# Designing a minibinder against a Gossypium SAR DEFICIENT 1-like protein

Our target is Protein SAR DEFICIENT 1-like, from Gossypium.

Target sequence: MTEAFVVKDHYGELYKKHHPPMLGDEVWWLEKIGKDGAFHKKLAYEEVNTVQDFLKMLVVDPPKLRNILGPGMSEKMWDVTIKHAKTCVMGNKYYIFQGTNYRIFLNPICQLVKAEINGTTYPIQTLSSINRVLVLILNLMSTQSIMQ

Starting minibinder: NPKEELARQVKEAIDRVLDELADRLLRIAQSGKSYKRKVEEFIEAIEDAIERFEDILEFAESQGLPKSAQLVTIVIIILEVELGRLEKPLAALQ

All the structures here were generated by a model, and the binding effects were predicted from those interfaces rather than measured.

## Helix 1 and its neighbours

Trial 1 made the substitutions L21V and Q70K in the starting design, which served as the template, our best design so far. The pair was predicted to be neutral and was not kept. On binder helix 1, the smaller valine still reached target V133. On helix 3, K70 stayed against target Y122 but lost the glutamine's hydrogen bond, which suggests that this bond was dispensable.

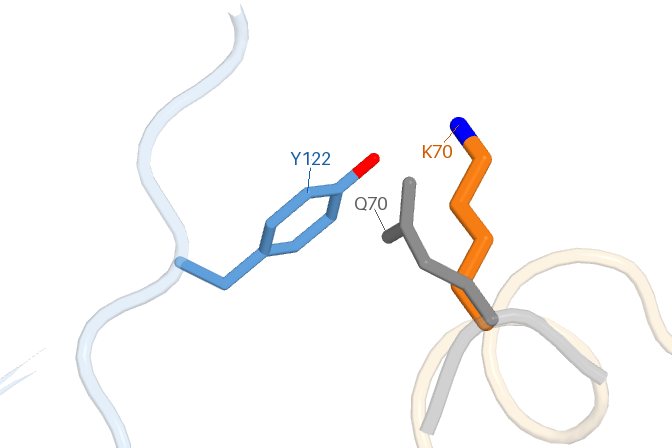
Q70K beside target Y122, with the old side chain in gray, the new one in orange and target residues in blue. These views use one predicted model apiece and draw its polar contacts as dashes; only those that persist from model to model count as bonds in the text.

Trial 2 combined D15L, L18H, A22L and F42W, giving a far poorer predicted binder. In the template, D15 hydrogen-bonded to target S129, L18 lay against target S129 and I130, and A22 met target R132. On binder helix 2, F42 covered target I137 and L140. The variant could not be placed reliably, so lost polar bonding, a misplaced histidine and crowding all remained possible causes.

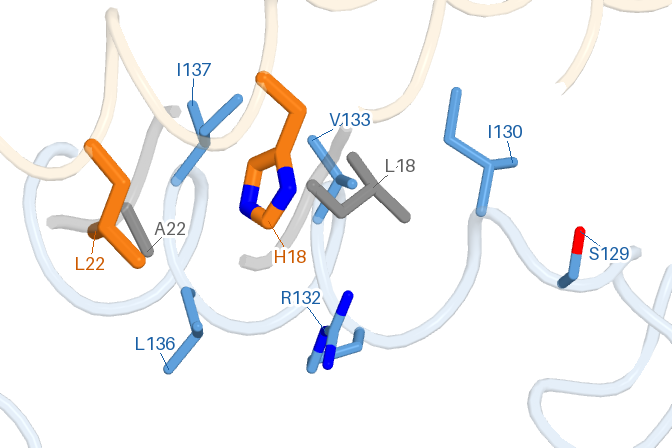
L18H and A22L near target S129, I130, R132, V133, L136 and I137.

In trial 3, L18M, L26V, Q30Y and Y35I were together predicted to be neutral, leaving the template unchanged. M18 extended to target V133, V26 still met target L136, and Y30 rested against target K64. On binder helix 2, I35 gave up the tyrosine's contact with target L140 and picked up T143. These positions seemed to tolerate some exchange among largely hydrophobic side chains.

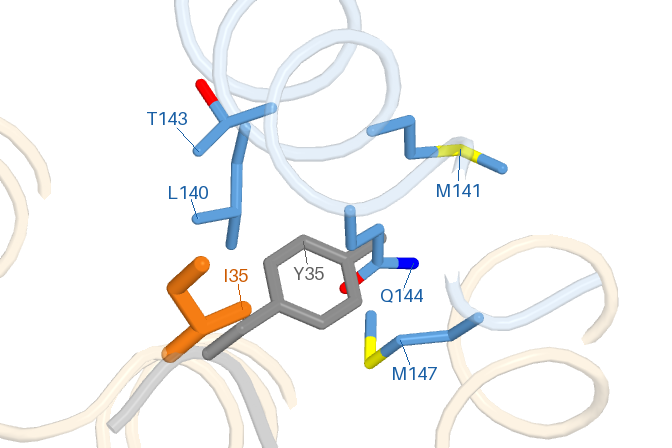
Y35I among target L140, M141, T143, Q144 and M147.

## The hydrophobic face of helices 1 and 2

V39I and F42D, in trial 4, were predicted to be strongly deleterious. Binder V39 and F42 had both leaned on target L140, with F42 also touching I137, and no dependable binding arrangement emerged afterwards. I would suspect the aspartate, since burying a charge against aliphatic side chains is costly, although it was not tested alone.

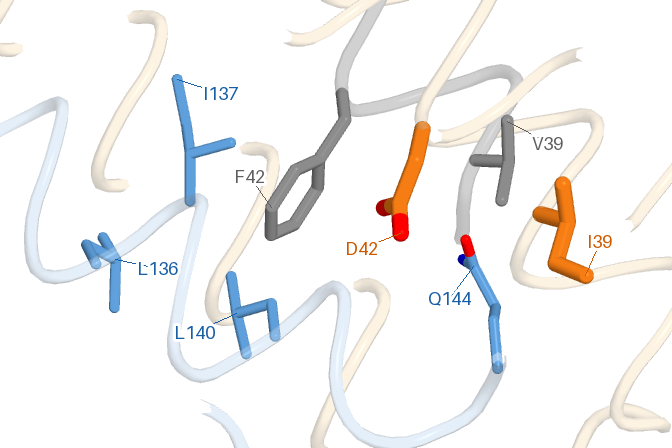
F42D and V39I facing target L136, I137, L140 and Q144.

Trial 5 paired I14V with A22M, and this too was a much poorer predicted binder. Binder I14 had only grazed target L127, whereas A22 sat directly against target R132. The variant's position on the target was uncertain. Notice that both designs with a larger residue at 22 fared badly, which hints at limited room there.

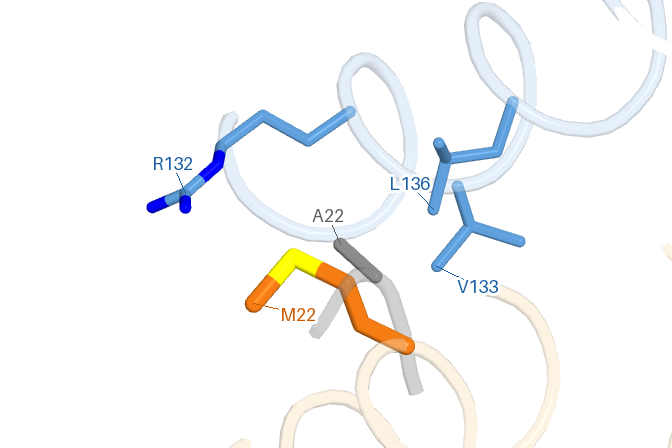
A22M beside target R132, V133 and L136.

Trial 6 brought in D15Q, L21Y, L25A and Y35Q, a set predicted to be highly deleterious. These residues had followed one target helical face, with D15 at S129, L21 at V133, L25 at L136 and Y35 at L140 and Q144. Alanine and glutamine offer less hydrophobic surface than the leucine and tyrosine they replaced, but without a trustworthy complex we cannot divide the blame.

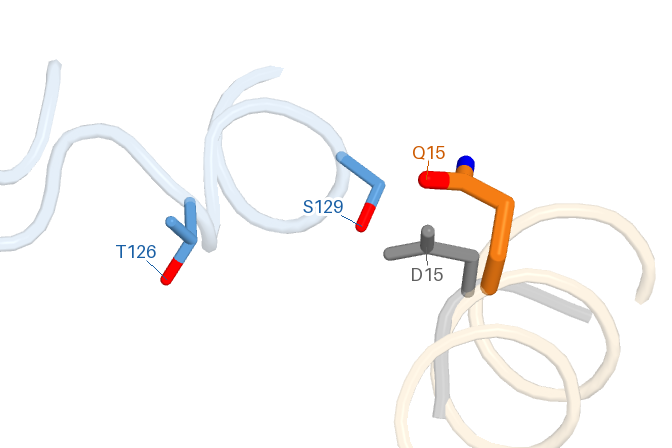
D15Q near target T126 and S129, with the variant laid onto the earlier design's pose.

## Helix 3 against the target's strands and helices

Trial 7 introduced V81A and R85A, producing a better predicted binder that became the template. On binder helix 3, V81 had touched the target strand residues F97 and Y102, and R85 had touched F97 and M141. The alanines retained Y102 and M141, respectively. Across the interface, binder L25 gained target I137, L26 reached target D61, and Q30 hydrogen-bonded to that same loop aspartate. Removing bulk, along with a charge near hydrophobic residues, may have let the whole bundle settle more closely.

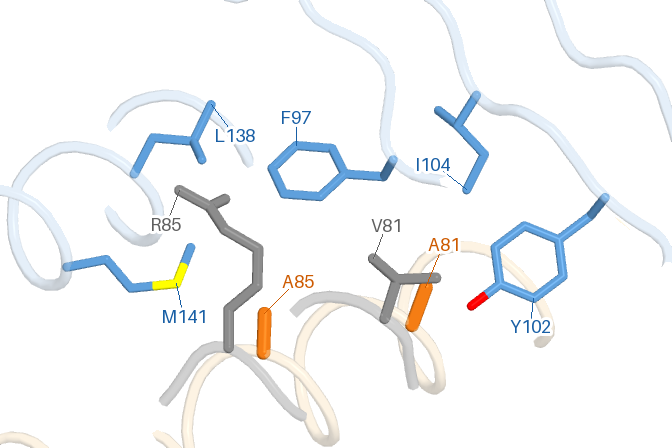
V81A and R85A opposite target F97, Y102, I104, L138 and M141.

With D15T and I78Y, trial 8 yielded a far poorer predicted binder. I78 had nestled among target I104, L112 and I130; tyrosine kept I130 but met L134 instead of the other two. T15 lost the hydrogen bond to target S129. Although binder D19 took over that bond and formed a salt bridge with target R132, binder K11 came away from target T126. The ring may have been too large for the isoleucine's site, shifting the binder.

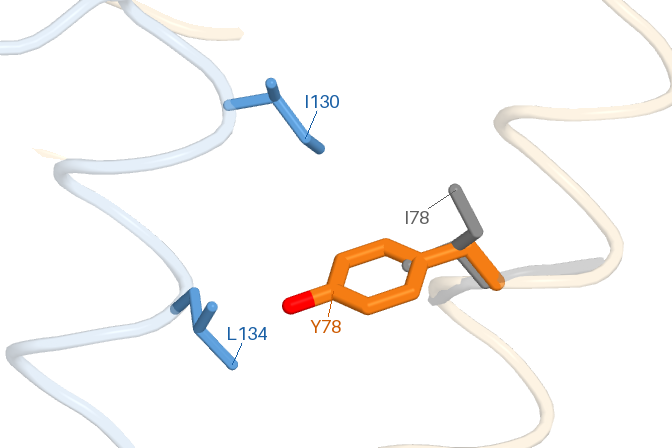
I78Y beside target I130 and L134, with the old binder laid onto the new pose.

## Side-chain size along the helical contact

The substitutions in trial 9, L18Y and I46M, were predicted to be strongly deleterious. Y18 kept target S129 and I130 and added V133, while M46, on binder helix 2, still touched target I137. Yet binder K11, D15 and L25 lost packing against target T126, S129 and I137, respectively. Flexible methionine had been tolerated at 18, so perhaps a rigid ring propped the helices apart.

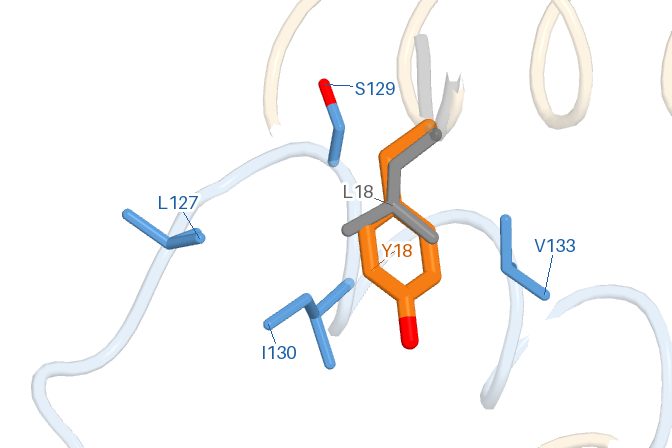
L18Y near target L127, S129, I130 and V133.

Trial 10, with L25F and Q70R, was a poorer predicted binder. F25 added target V133 to the leucine's contacts with L136 and I137, but binder D15 left target S129 and L26 left target D61. Binder D19 again bonded to target S129 and R132. R70 lost the hydrogen bond to target Y122, as K70 had without apparent cost, so displacement by the phenylalanine seems the likelier explanation.

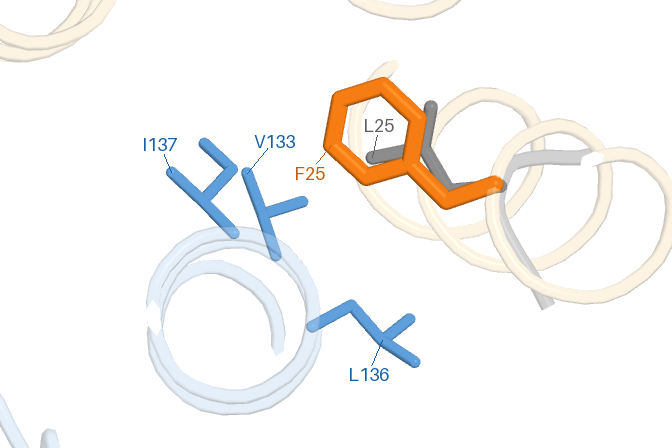
L25F against target V133, L136 and I137.

In trial 11 came D19H, Y35E, I78L and L93F, and the combination was predicted to be severely deleterious. In the template, D19 only skimmed target S129 and R132, and L93 had no consistent partner. Y35 and I78 were well engaged, around target L140 and I104, respectively. A charge at 35 or altered branching at 78 could have hurt, but the modelled placement was too uncertain to tell.

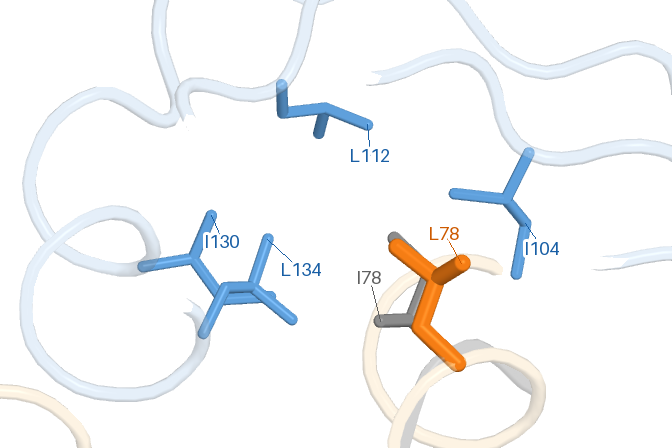
I78L among target I104, L112, I130 and L134, with the variant laid onto the earlier design's pose.

## Around target L127 and I130

Trial 12 combined K11Y, Q30N, I74L and V75W into a much poorer predicted binder. Y11 touched target L127 but gave up the lysine's hydrogen bond to the target T126 backbone, and the shorter N30 lost the bond to target D61. L74 retained target I117 while losing Y122 and I124. W75 spread from target L127 onto L112 and I130, as binder I78 lost I130. The tryptophan may thus have gained contacts at its neighbour's expense.

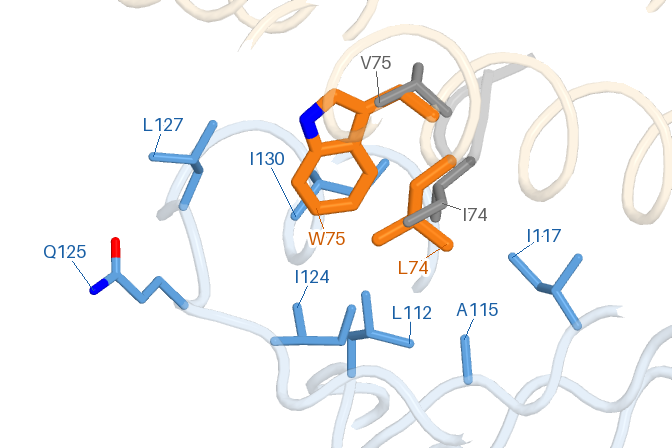
I74L and V75W near target L112, I117, I124, L127 and I130.

Trial 13 made L18V, Q30E, V75F and E82L. Together they were predicted to be beneficial, and all were carried into the template. V18 preserved the contacts with target S129 and I130, while F75 bridged target L127 and I130. E30 traded the hydrogen bond to target D61 for a salt bridge with target K64, though it now sat near D61's like charge. L82 met the same target residues as the glutamate had: F97, L134 and I137. All are hydrophobic, so leucine plausibly suited them better, but no single substitution can claim the gain. It came despite binder K11 losing its hydrogen bond to the target backbone.

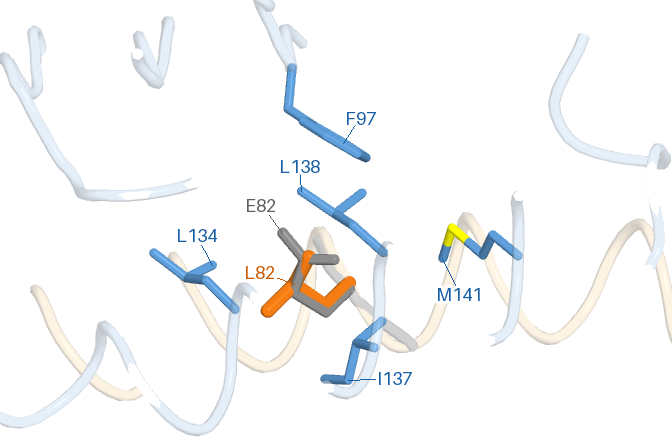
E82L among target F97, L134, I137, L138 and M141.

I46V and F53L, both on binder helix 2, gave a better predicted binder in trial 14 and were adopted into the template. V46 largely withdrew from target I137, and position 53 had no consistent target contact before or after. Meanwhile binder I78 and L79 gained contact with target I130, and L86 lost target M141. The direct contacts do not explain the improvement; smaller side chains may have let the binder's own helices repack.

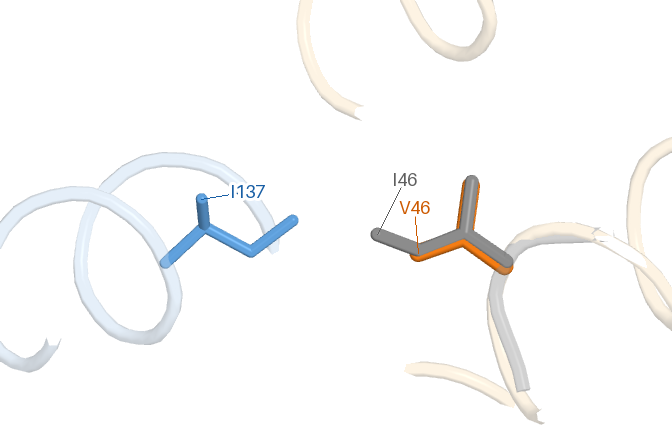
I46V beside target I137.

## Helix 1 at target D61 and R132

Trial 15 tested L26Q with P89K, and the predicted effect was neutral, so the template stood. L26 had touched target V60, D61 and L136. Glutamine lost V60 but hydrogen-bonded to target D61 and R132. On binder helix 3, where proline had only brushed target Q144, K89 bonded to the target M141 backbone. New hydrogen bonds brought no net gain, perhaps because they merely replaced bonds to water.

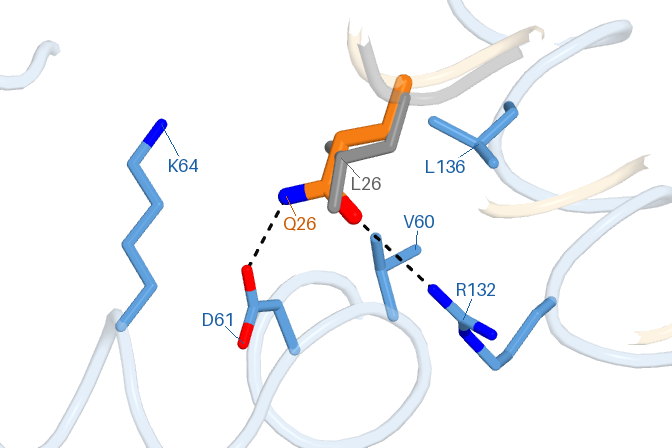
L26Q among target V60, D61, K64, R132 and L136.

When L26Q was paired with I74V in trial 16, the result was a poorer predicted binder. Q26 made the same hydrogen bonds and this time kept target V60. V74 still touched target I117, Y122 and L127, while binder A85 lost target F97. The shorter valine may have filled its site less well, although K89 might instead have masked a cost of Q26 in the previous trial.

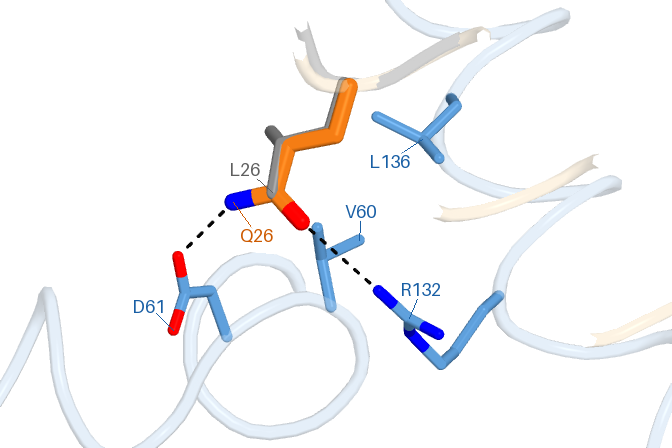
L26Q beside target V60, D61, R132 and L136.

Trial 17 made V18L, A22G, E58A and F75V, which were predicted to be deleterious. L18 touched target S129 and I130 just as valine had, and position 58 stayed clear of the target. G22 made only glancing contact around target R132, and glycine also tends to weaken helices. V75 lost target I130, while binder I74 and L79 lost target L127 and I130, respectively. That pattern suggests the phenylalanine had supported the surrounding packing.

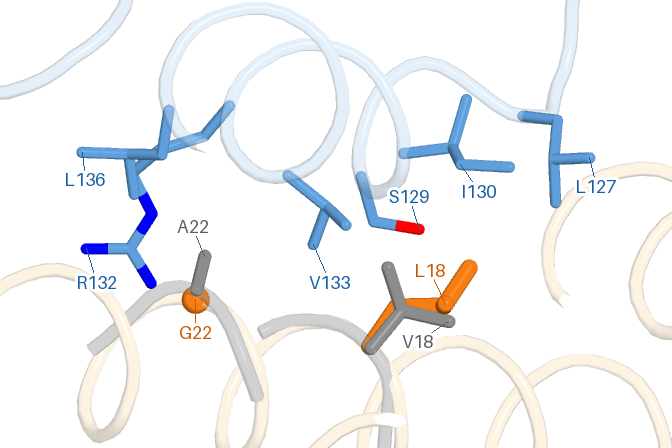
V18L and A22G near target L127, S129, I130, R132, V133 and L136.

## The interface as a whole

The best design overall came from trial 14 and carried L18V, Q30E, I46V, F53L, V75F, V81A, E82L and R85A. It was a far better predicted binder than the starting design, with a confidently modelled interface.

Its sequence: NPKEELARQVKEAIDRVVDELADRLLRIAESGKSYKRKVEEFIEAVEDAIERLEDILEFAESQGLPKSAQLVTIFIIILEALLGALEKPLAALQ

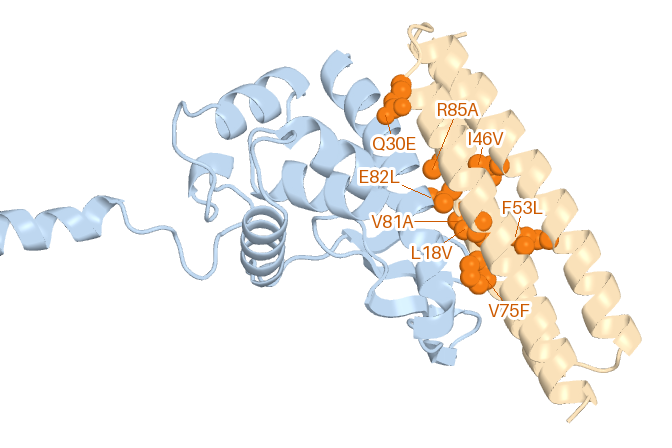
The whole final complex, with the target in pale blue, the binder in pale orange and side chains that differ from the start as orange spheres.

So what does this target want? The predictions favor hydrophobic side chains fitted around its helical stretch from L127 to M141. On the binder, that means an aliphatic residue at 18, alanine at 22, leucines at 21, 25 and 26, and V39 and F42 over target L140, with tyrosine or isoleucine at 35. On helix 3, they favor I74, F75, I78 and L82, with small residues at 81 and 85 facing target F97, Y102 and M141. Polar partners belong at the edges: binder D15 with target S129, D23 with target R132, and E30 with target K64.

Because substitutions came in groups, most individual preferences remain inferences. With that caution, the predictions argue against rings at binder positions 18, 25 and 78, tryptophan at 75, extra bulk or glycine at 22, charge at 35 or 42, and replacing D15. They favor side chains that leave room for their neighbours to reach the target, even over ones that make more contacts of their own.